Side-chain replacements in a minibinder against a Knr4/Smi1-like protein

The site on this Knr4/Smi1-like domain-containing protein from Gammaproteobacteria posed a mixed chemical problem. Exposed carboxylates called for polar partners, aromatic rings offered nonpolar surface, and a glycine-rich turn presented little but backbone. An 83-residue helical minibinder had to accommodate all three. All structures and binding effects described here came from computation, not from measurement.

Target sequence: MNIAELNINVGGRPSVGFSGDESSVHALEARLGRRLPASYLQFIRSANGGHPEAGSFFLDASSDASVGVDWFYSLGGAAADSLEKALDDWAQVLGPFMLPLGRDGGGSQFYISLDSPSGSVWYYSHEGSERIQLADSFDEFLQQLQVHPDFI

Starting binder sequence: GELTREQRVMRRAADDYYKYLEYQYERGKVPEETYKDILEVIKDIYSRGDAKEILEKLKELAGDNEDLQQAYEHFARYYRRVQ

The binder engaged the site through helices 1 and 4. On helix 1, Arg5, Arg8, Val9 and Arg12 gathered around target Asp150, while Asp16, Lys19 and Tyr20 lined the target's Gly105–Gly107 turn and Tyr23 met target Trp90 and His126. On helix 4, His74 and Arg77 engaged target Asp70, and Tyr78 and Arg81 lay against target Phe151. Each variant carried one replacement in the running best, initially the starting binder.

The Tyr20Asn variant was predicted to bind about as tightly as the running best, and was set aside. Tyr20 had covered target Gly106 and Gly107, with a main-chain hydrogen bond to Gly106. Asparagine kept only the close contact with Gly106, while binder Arg77 gained contact with target Trp71, possibly offsetting the loss.

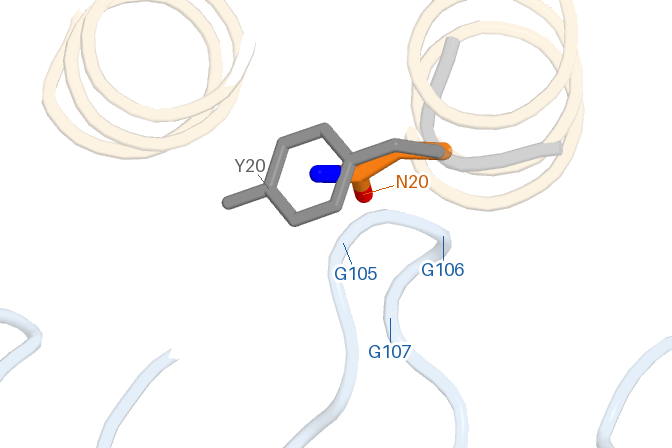
Tyr20Asn beside target Gly105, Gly106 and Gly107, with the old side chain gray, the new one orange and target residues blue. In every panel, a dashed line is a polar contact in that particular model; the description keeps to bonds found in a majority of the models.

Arg27His, on helix 1, left the binder on par with the running best in predicted binding. Arginine had only grazed target Asp89, and histidine made no lasting contact, so little appeared to be at stake.

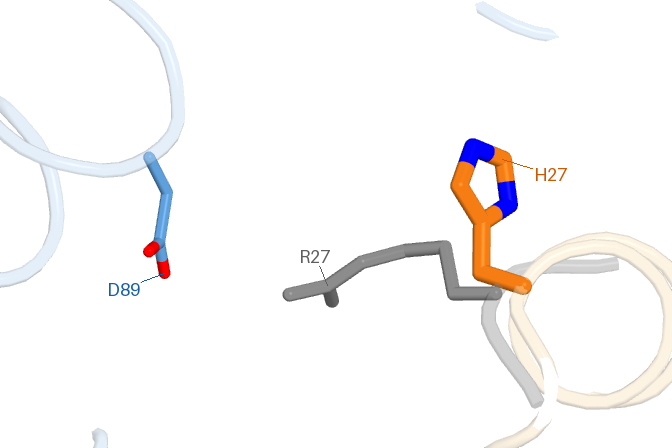
Arg27His near target Asp89.

The Tyr20His variant underperformed the running best in modelled binding. Histidine still touched target Gly106 and Gly107, but a hydrogen bond to the Gly105 backbone replaced the main-chain bond to Gly106. Binder Arg27 paired with target Asp89, and binder Gln70 bonded to target Ala80 and Asp81. These additions may have reflected a less favorable seating, although the contacts did not clearly explain the decline.

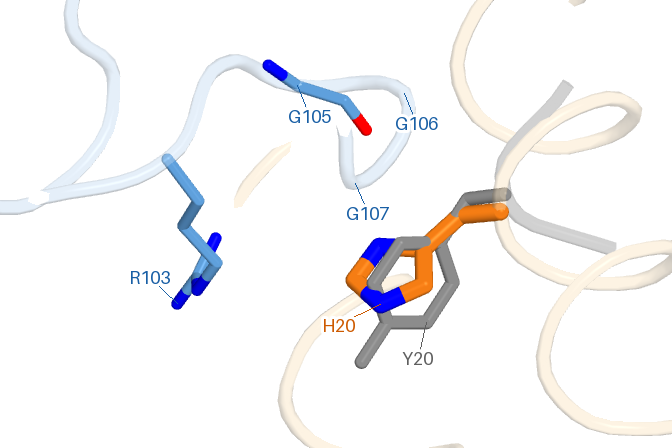
Tyr20His with target Arg103 and Gly105–Gly107.

Grafting Asp16Tyr onto the running best left its predicted grip essentially unchanged. The ring extended the contact from target Gly105 to Asp104, while binder His74 lost its hydrogen bond to target Asp70. The added surface brought no evident net benefit.

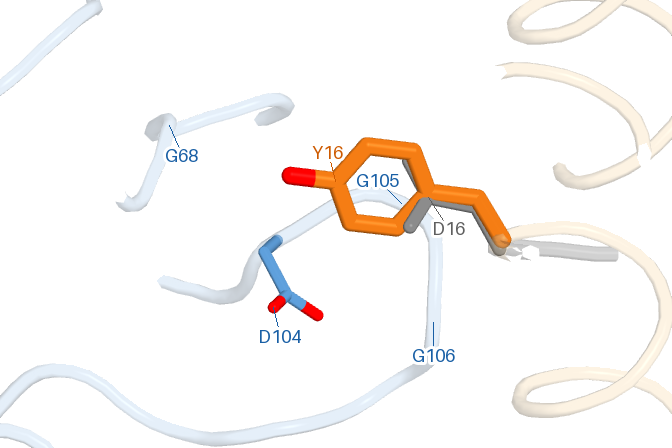
Asp16Tyr with target Gly68 and Asp104–Gly106.

The binder bearing Val9Tyr was expected to stick far worse than the running best. Valine had fitted against both target Asp150 and Phe151, whereas tyrosine touched only Phe151. Binder Lys19 lost its salt bridge to target Glu127, although binder Gln70 gained a hydrogen bond to target Arg103. The ring was probably too large for this spot and disturbed the seating of helix 1.

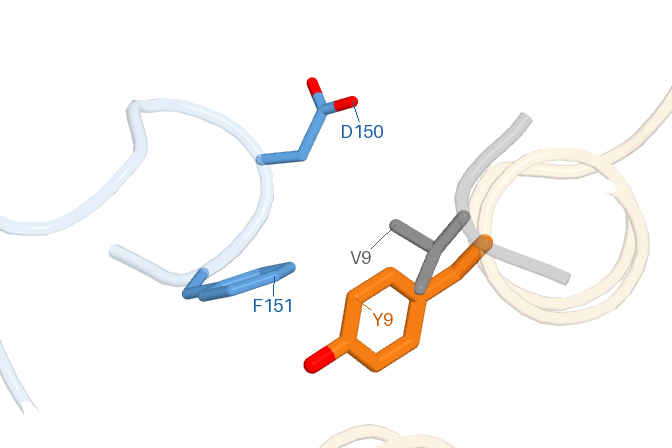
Val9Tyr beside target Asp150 and Phe151.

In the Asp67Tyr variant, the predicted interaction was strengthened, and this became the running best. Neither residue at this helix 4 position made a persistent target contact, so the effect seemed indirect. Binder His74 let go of target Asp70 and Gly105, while binder Tyr78 hydrogen-bonded to Asp70 and settled against target His51, and binder Arg77 reached target Trp71. Helix 4 had apparently found a better fit, for reasons the contacts left open.

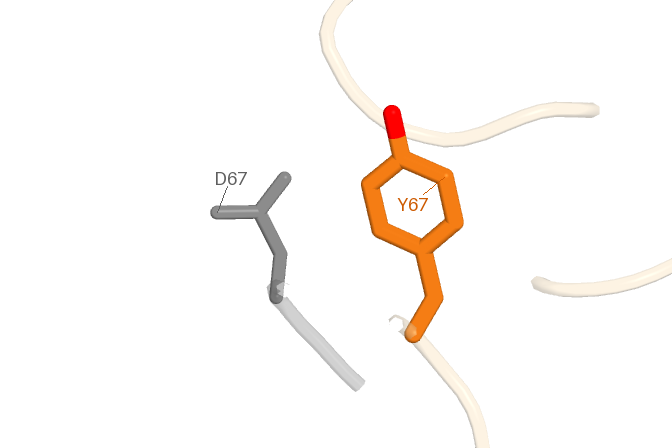
Asp67Tyr, with the old binder laid onto the new pose and no target residue close enough to draw.

The Tyr20Asn variant, now made alongside Tyr67, was predicted to bind more tightly than the running best, and both replacements were carried forward. In this background Tyr20 merely touched target Gly106, and asparagine restored the main-chain hydrogen bond. Because that bond involved no side-chain atoms, the smaller residue presumably helped by letting the backbones approach. A replacement that had been neutral earlier thus depended on its context.

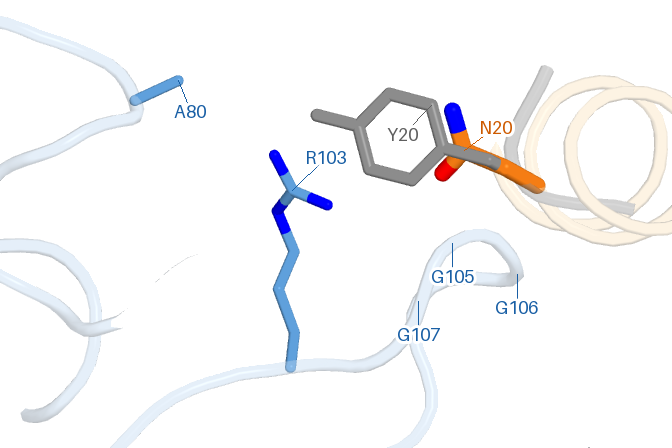
Tyr20Asn in the Tyr67 background, with target Ala80, Arg103 and Gly105–Gly107.

For predicted binding, Leu55Val made the binder far inferior to the running best. Neither side chain on helix 3 engaged the target, yet binder Arg77 lost target Trp71 and binder Tyr78 lost target His51. Binder Arg27 and Glu66 picked up target Asp89 and Ala80, respectively. Valine, shorter and less suited to helices than leucine, may have altered the bundle that supported the binding face.

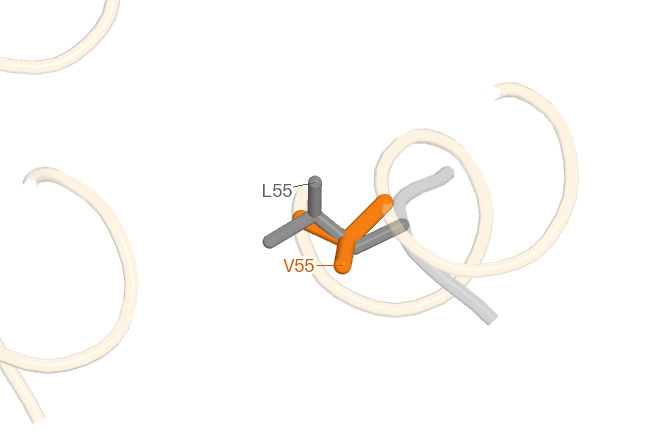
Leu55Val, with the old binder laid onto the new pose and no target residue within drawing range.

The Lys43Ala variant paralleled the running best in computed binding. This helix 2 position had no regular contact with the target before or after, and its positive charge seemed dispensable.

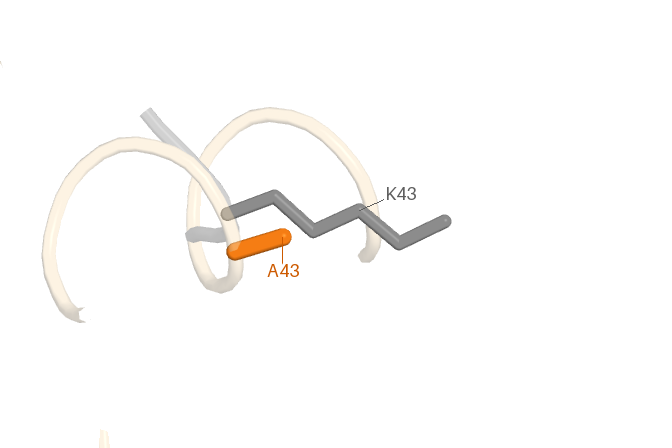
Lys43Ala, with no target residue near enough to show.

Introducing Lys57Arg also left the modelled grip much as it was. The replacement conserved the charge at a helix 3 position where neither residue engaged the target.

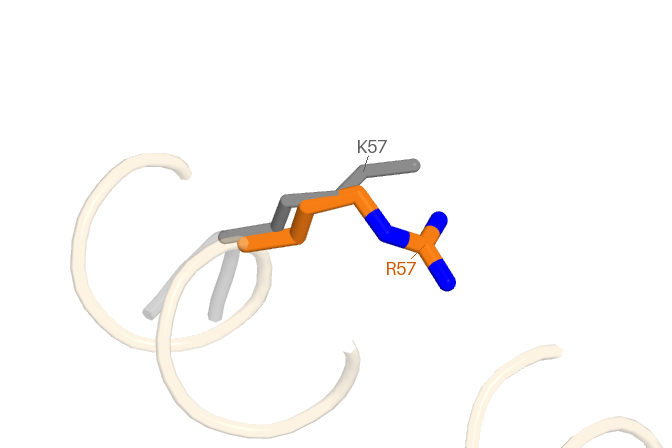
Lys57Arg, with no target residue close enough to draw.

The binder bearing Ile42Leu was predicted to stick about as well as the running best. Both isomers stayed clear of the target, and helix 2 apparently accepted either hydrophobic shape.

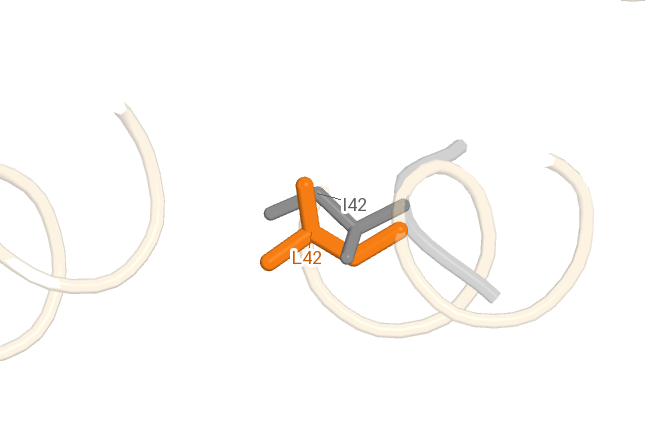
Ile42Leu, with no target residue within drawing range.

In the Arg12Met variant, the computed interaction was weakened. Arginine had formed a salt bridge with target Asp150, which uncharged methionine could not reproduce, and the new side chain rested against target His148 instead. Binder Tyr78 also lost target His51 and Asp70. New contacts from binder Asp16, Arg27 and Glu66 to target Gly106, Asp89 and Ala80, respectively, evidently did not compensate.

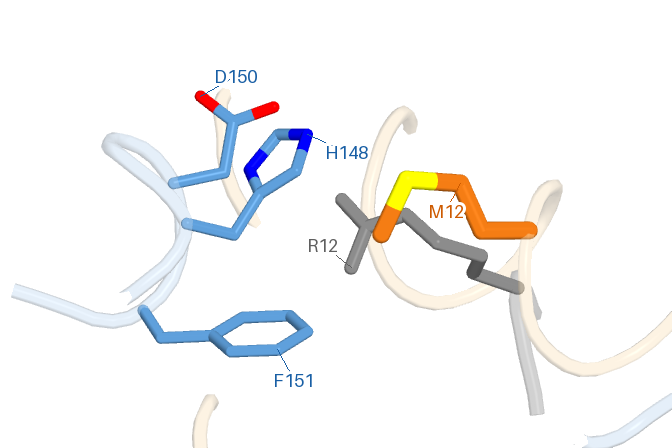
Arg12Met with target His148, Asp150 and Phe151.

The Glu6Lys variant was expected to bind about as tightly as the running best. Although it adjoined binder Arg5 on helix 1, position 6 held no sustained target contact with either charge, which probably explained its tolerance.

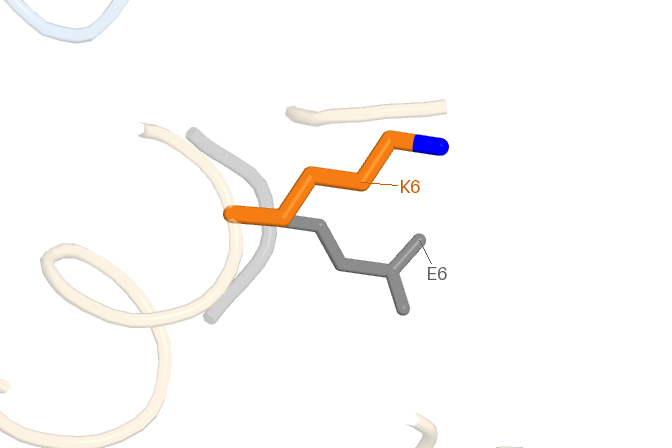
Glu6Lys, with no target residue near enough to show.

Val41Ala kept the binder level with the running best in predicted affinity. Neither residue met the target, and trimming this helix 2 side chain had no apparent cost.

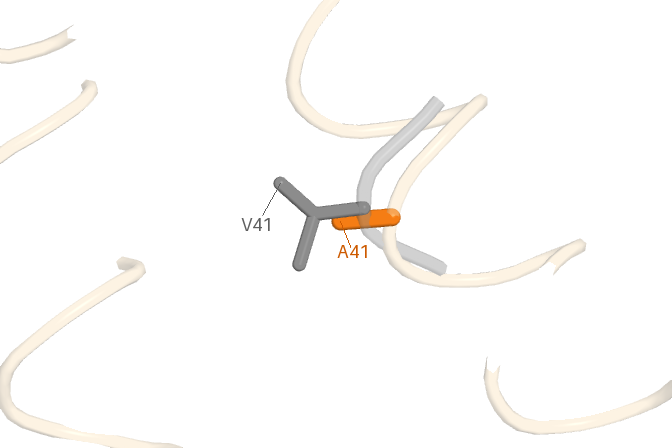
Val41Ala, with no target residue close enough to draw.

Modelled binding of the Lys19Asn variant fell far short of the running best. Lysine by now lay against target Glu127 without a salt bridge, and asparagine kept that contact and added a hydrogen bond. However, binder Tyr78 lost target His51 and Asp70, while binder Glu66 and Gln70 bonded to the target's Ala80 backbone and binder Tyr67 to target Asp89. The shorter, neutral side chain may have gained its bond at the expense of the overall fit.

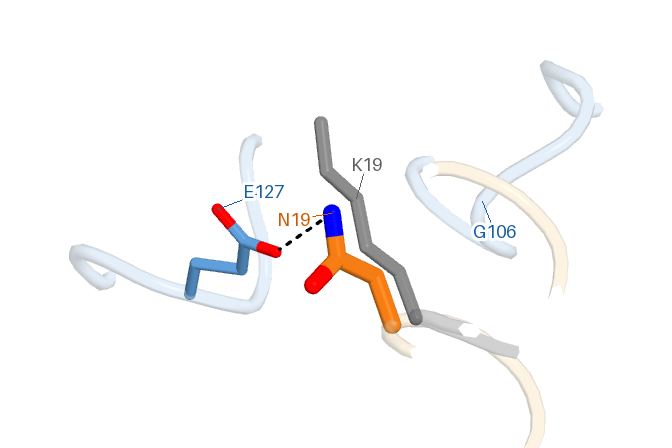
Lys19Asn with target Gly106 and Glu127.

Placing Val82Phe in the running best greatly loosened its predicted grip. Valine, near the end of helix 4, had rested against target Phe151. With phenylalanine, no reliable bound arrangement emerged, so new contacts could not be assigned. Crowding was a plausible but unconfirmed cause.

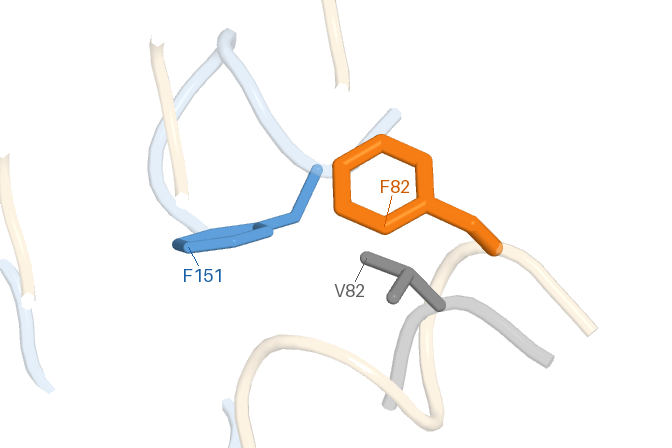
Val82Phe near target Phe151.

The binder bearing Asp16Glu was computed to stick about as well as the running best. Glutamate retained the contact with target Gly105 but brought its charge near the similarly charged target Asp104, with no clear net penalty.

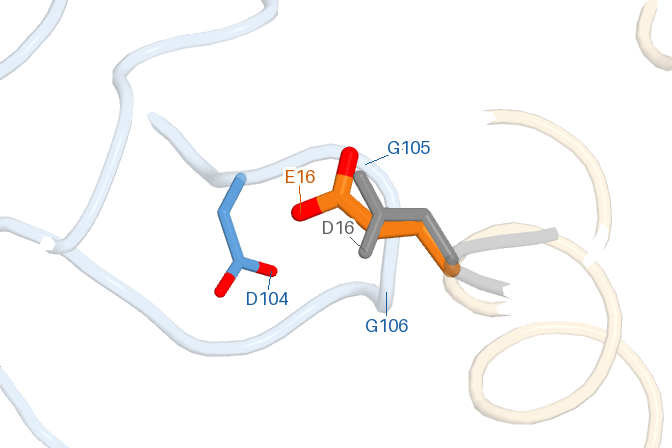
Asp16Glu with target Asp104, Gly105 and Gly106.

The best design overall carried only Asp67Tyr and Tyr20Asn. It was predicted to bind far better than the starting binder, with a confidently modelled interface.

Final binder sequence: GELTREQRVMRRAADDYYKNLEYQYERGKVPEETYKDILEVIKDIYSRGDAKEILEKLKELAGDNEYLQQAYEHFARYYRRVQ

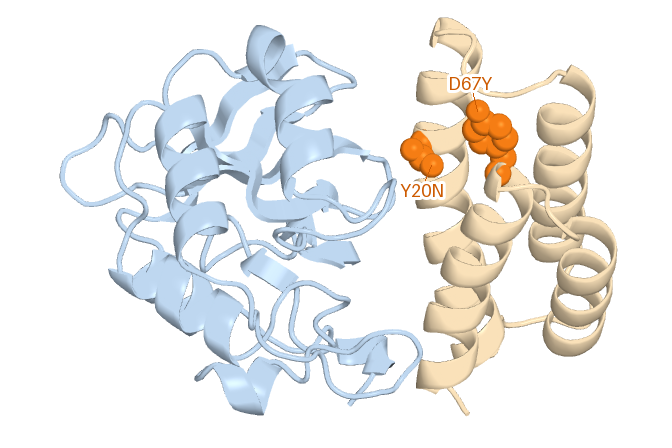
The final complex, with the target pale blue, the binder pale orange and side chains differing from the start as orange spheres.

Overall, the predictions favored arginines at binder positions 5, 8 and 12 around target Asp150, and compact valines at 9 and 82 against target Phe151. Along helix 1 they preferred long, basic Lys19 beside target Glu127 and, once Tyr67 was present, small Asn20 against Gly106 of the target. Position 16 accepted aspartate, glutamate or tyrosine. On helix 4, the favored arrangement had Arg77 and Tyr78 engaging target Asp70 and His51, with Arg81 spanning target His51, Glu53 and Phe151. These three residues, like Arg5, Arg8 and Tyr23 against target Trp90 and His126, were never replaced, so their roles were inferred from contacts alone.

The predictions argued against aromatic bulk at 9 or 82, histidine at 20, methionine at 12, asparagine at 19 and valine at 55. New bonds to target Ala80 or Asp89 appeared only in variants with weaker predicted binding, several of which also lost Tyr78 contacts. The models therefore favored preserving the fit of both helices over collecting extra peripheral bonds.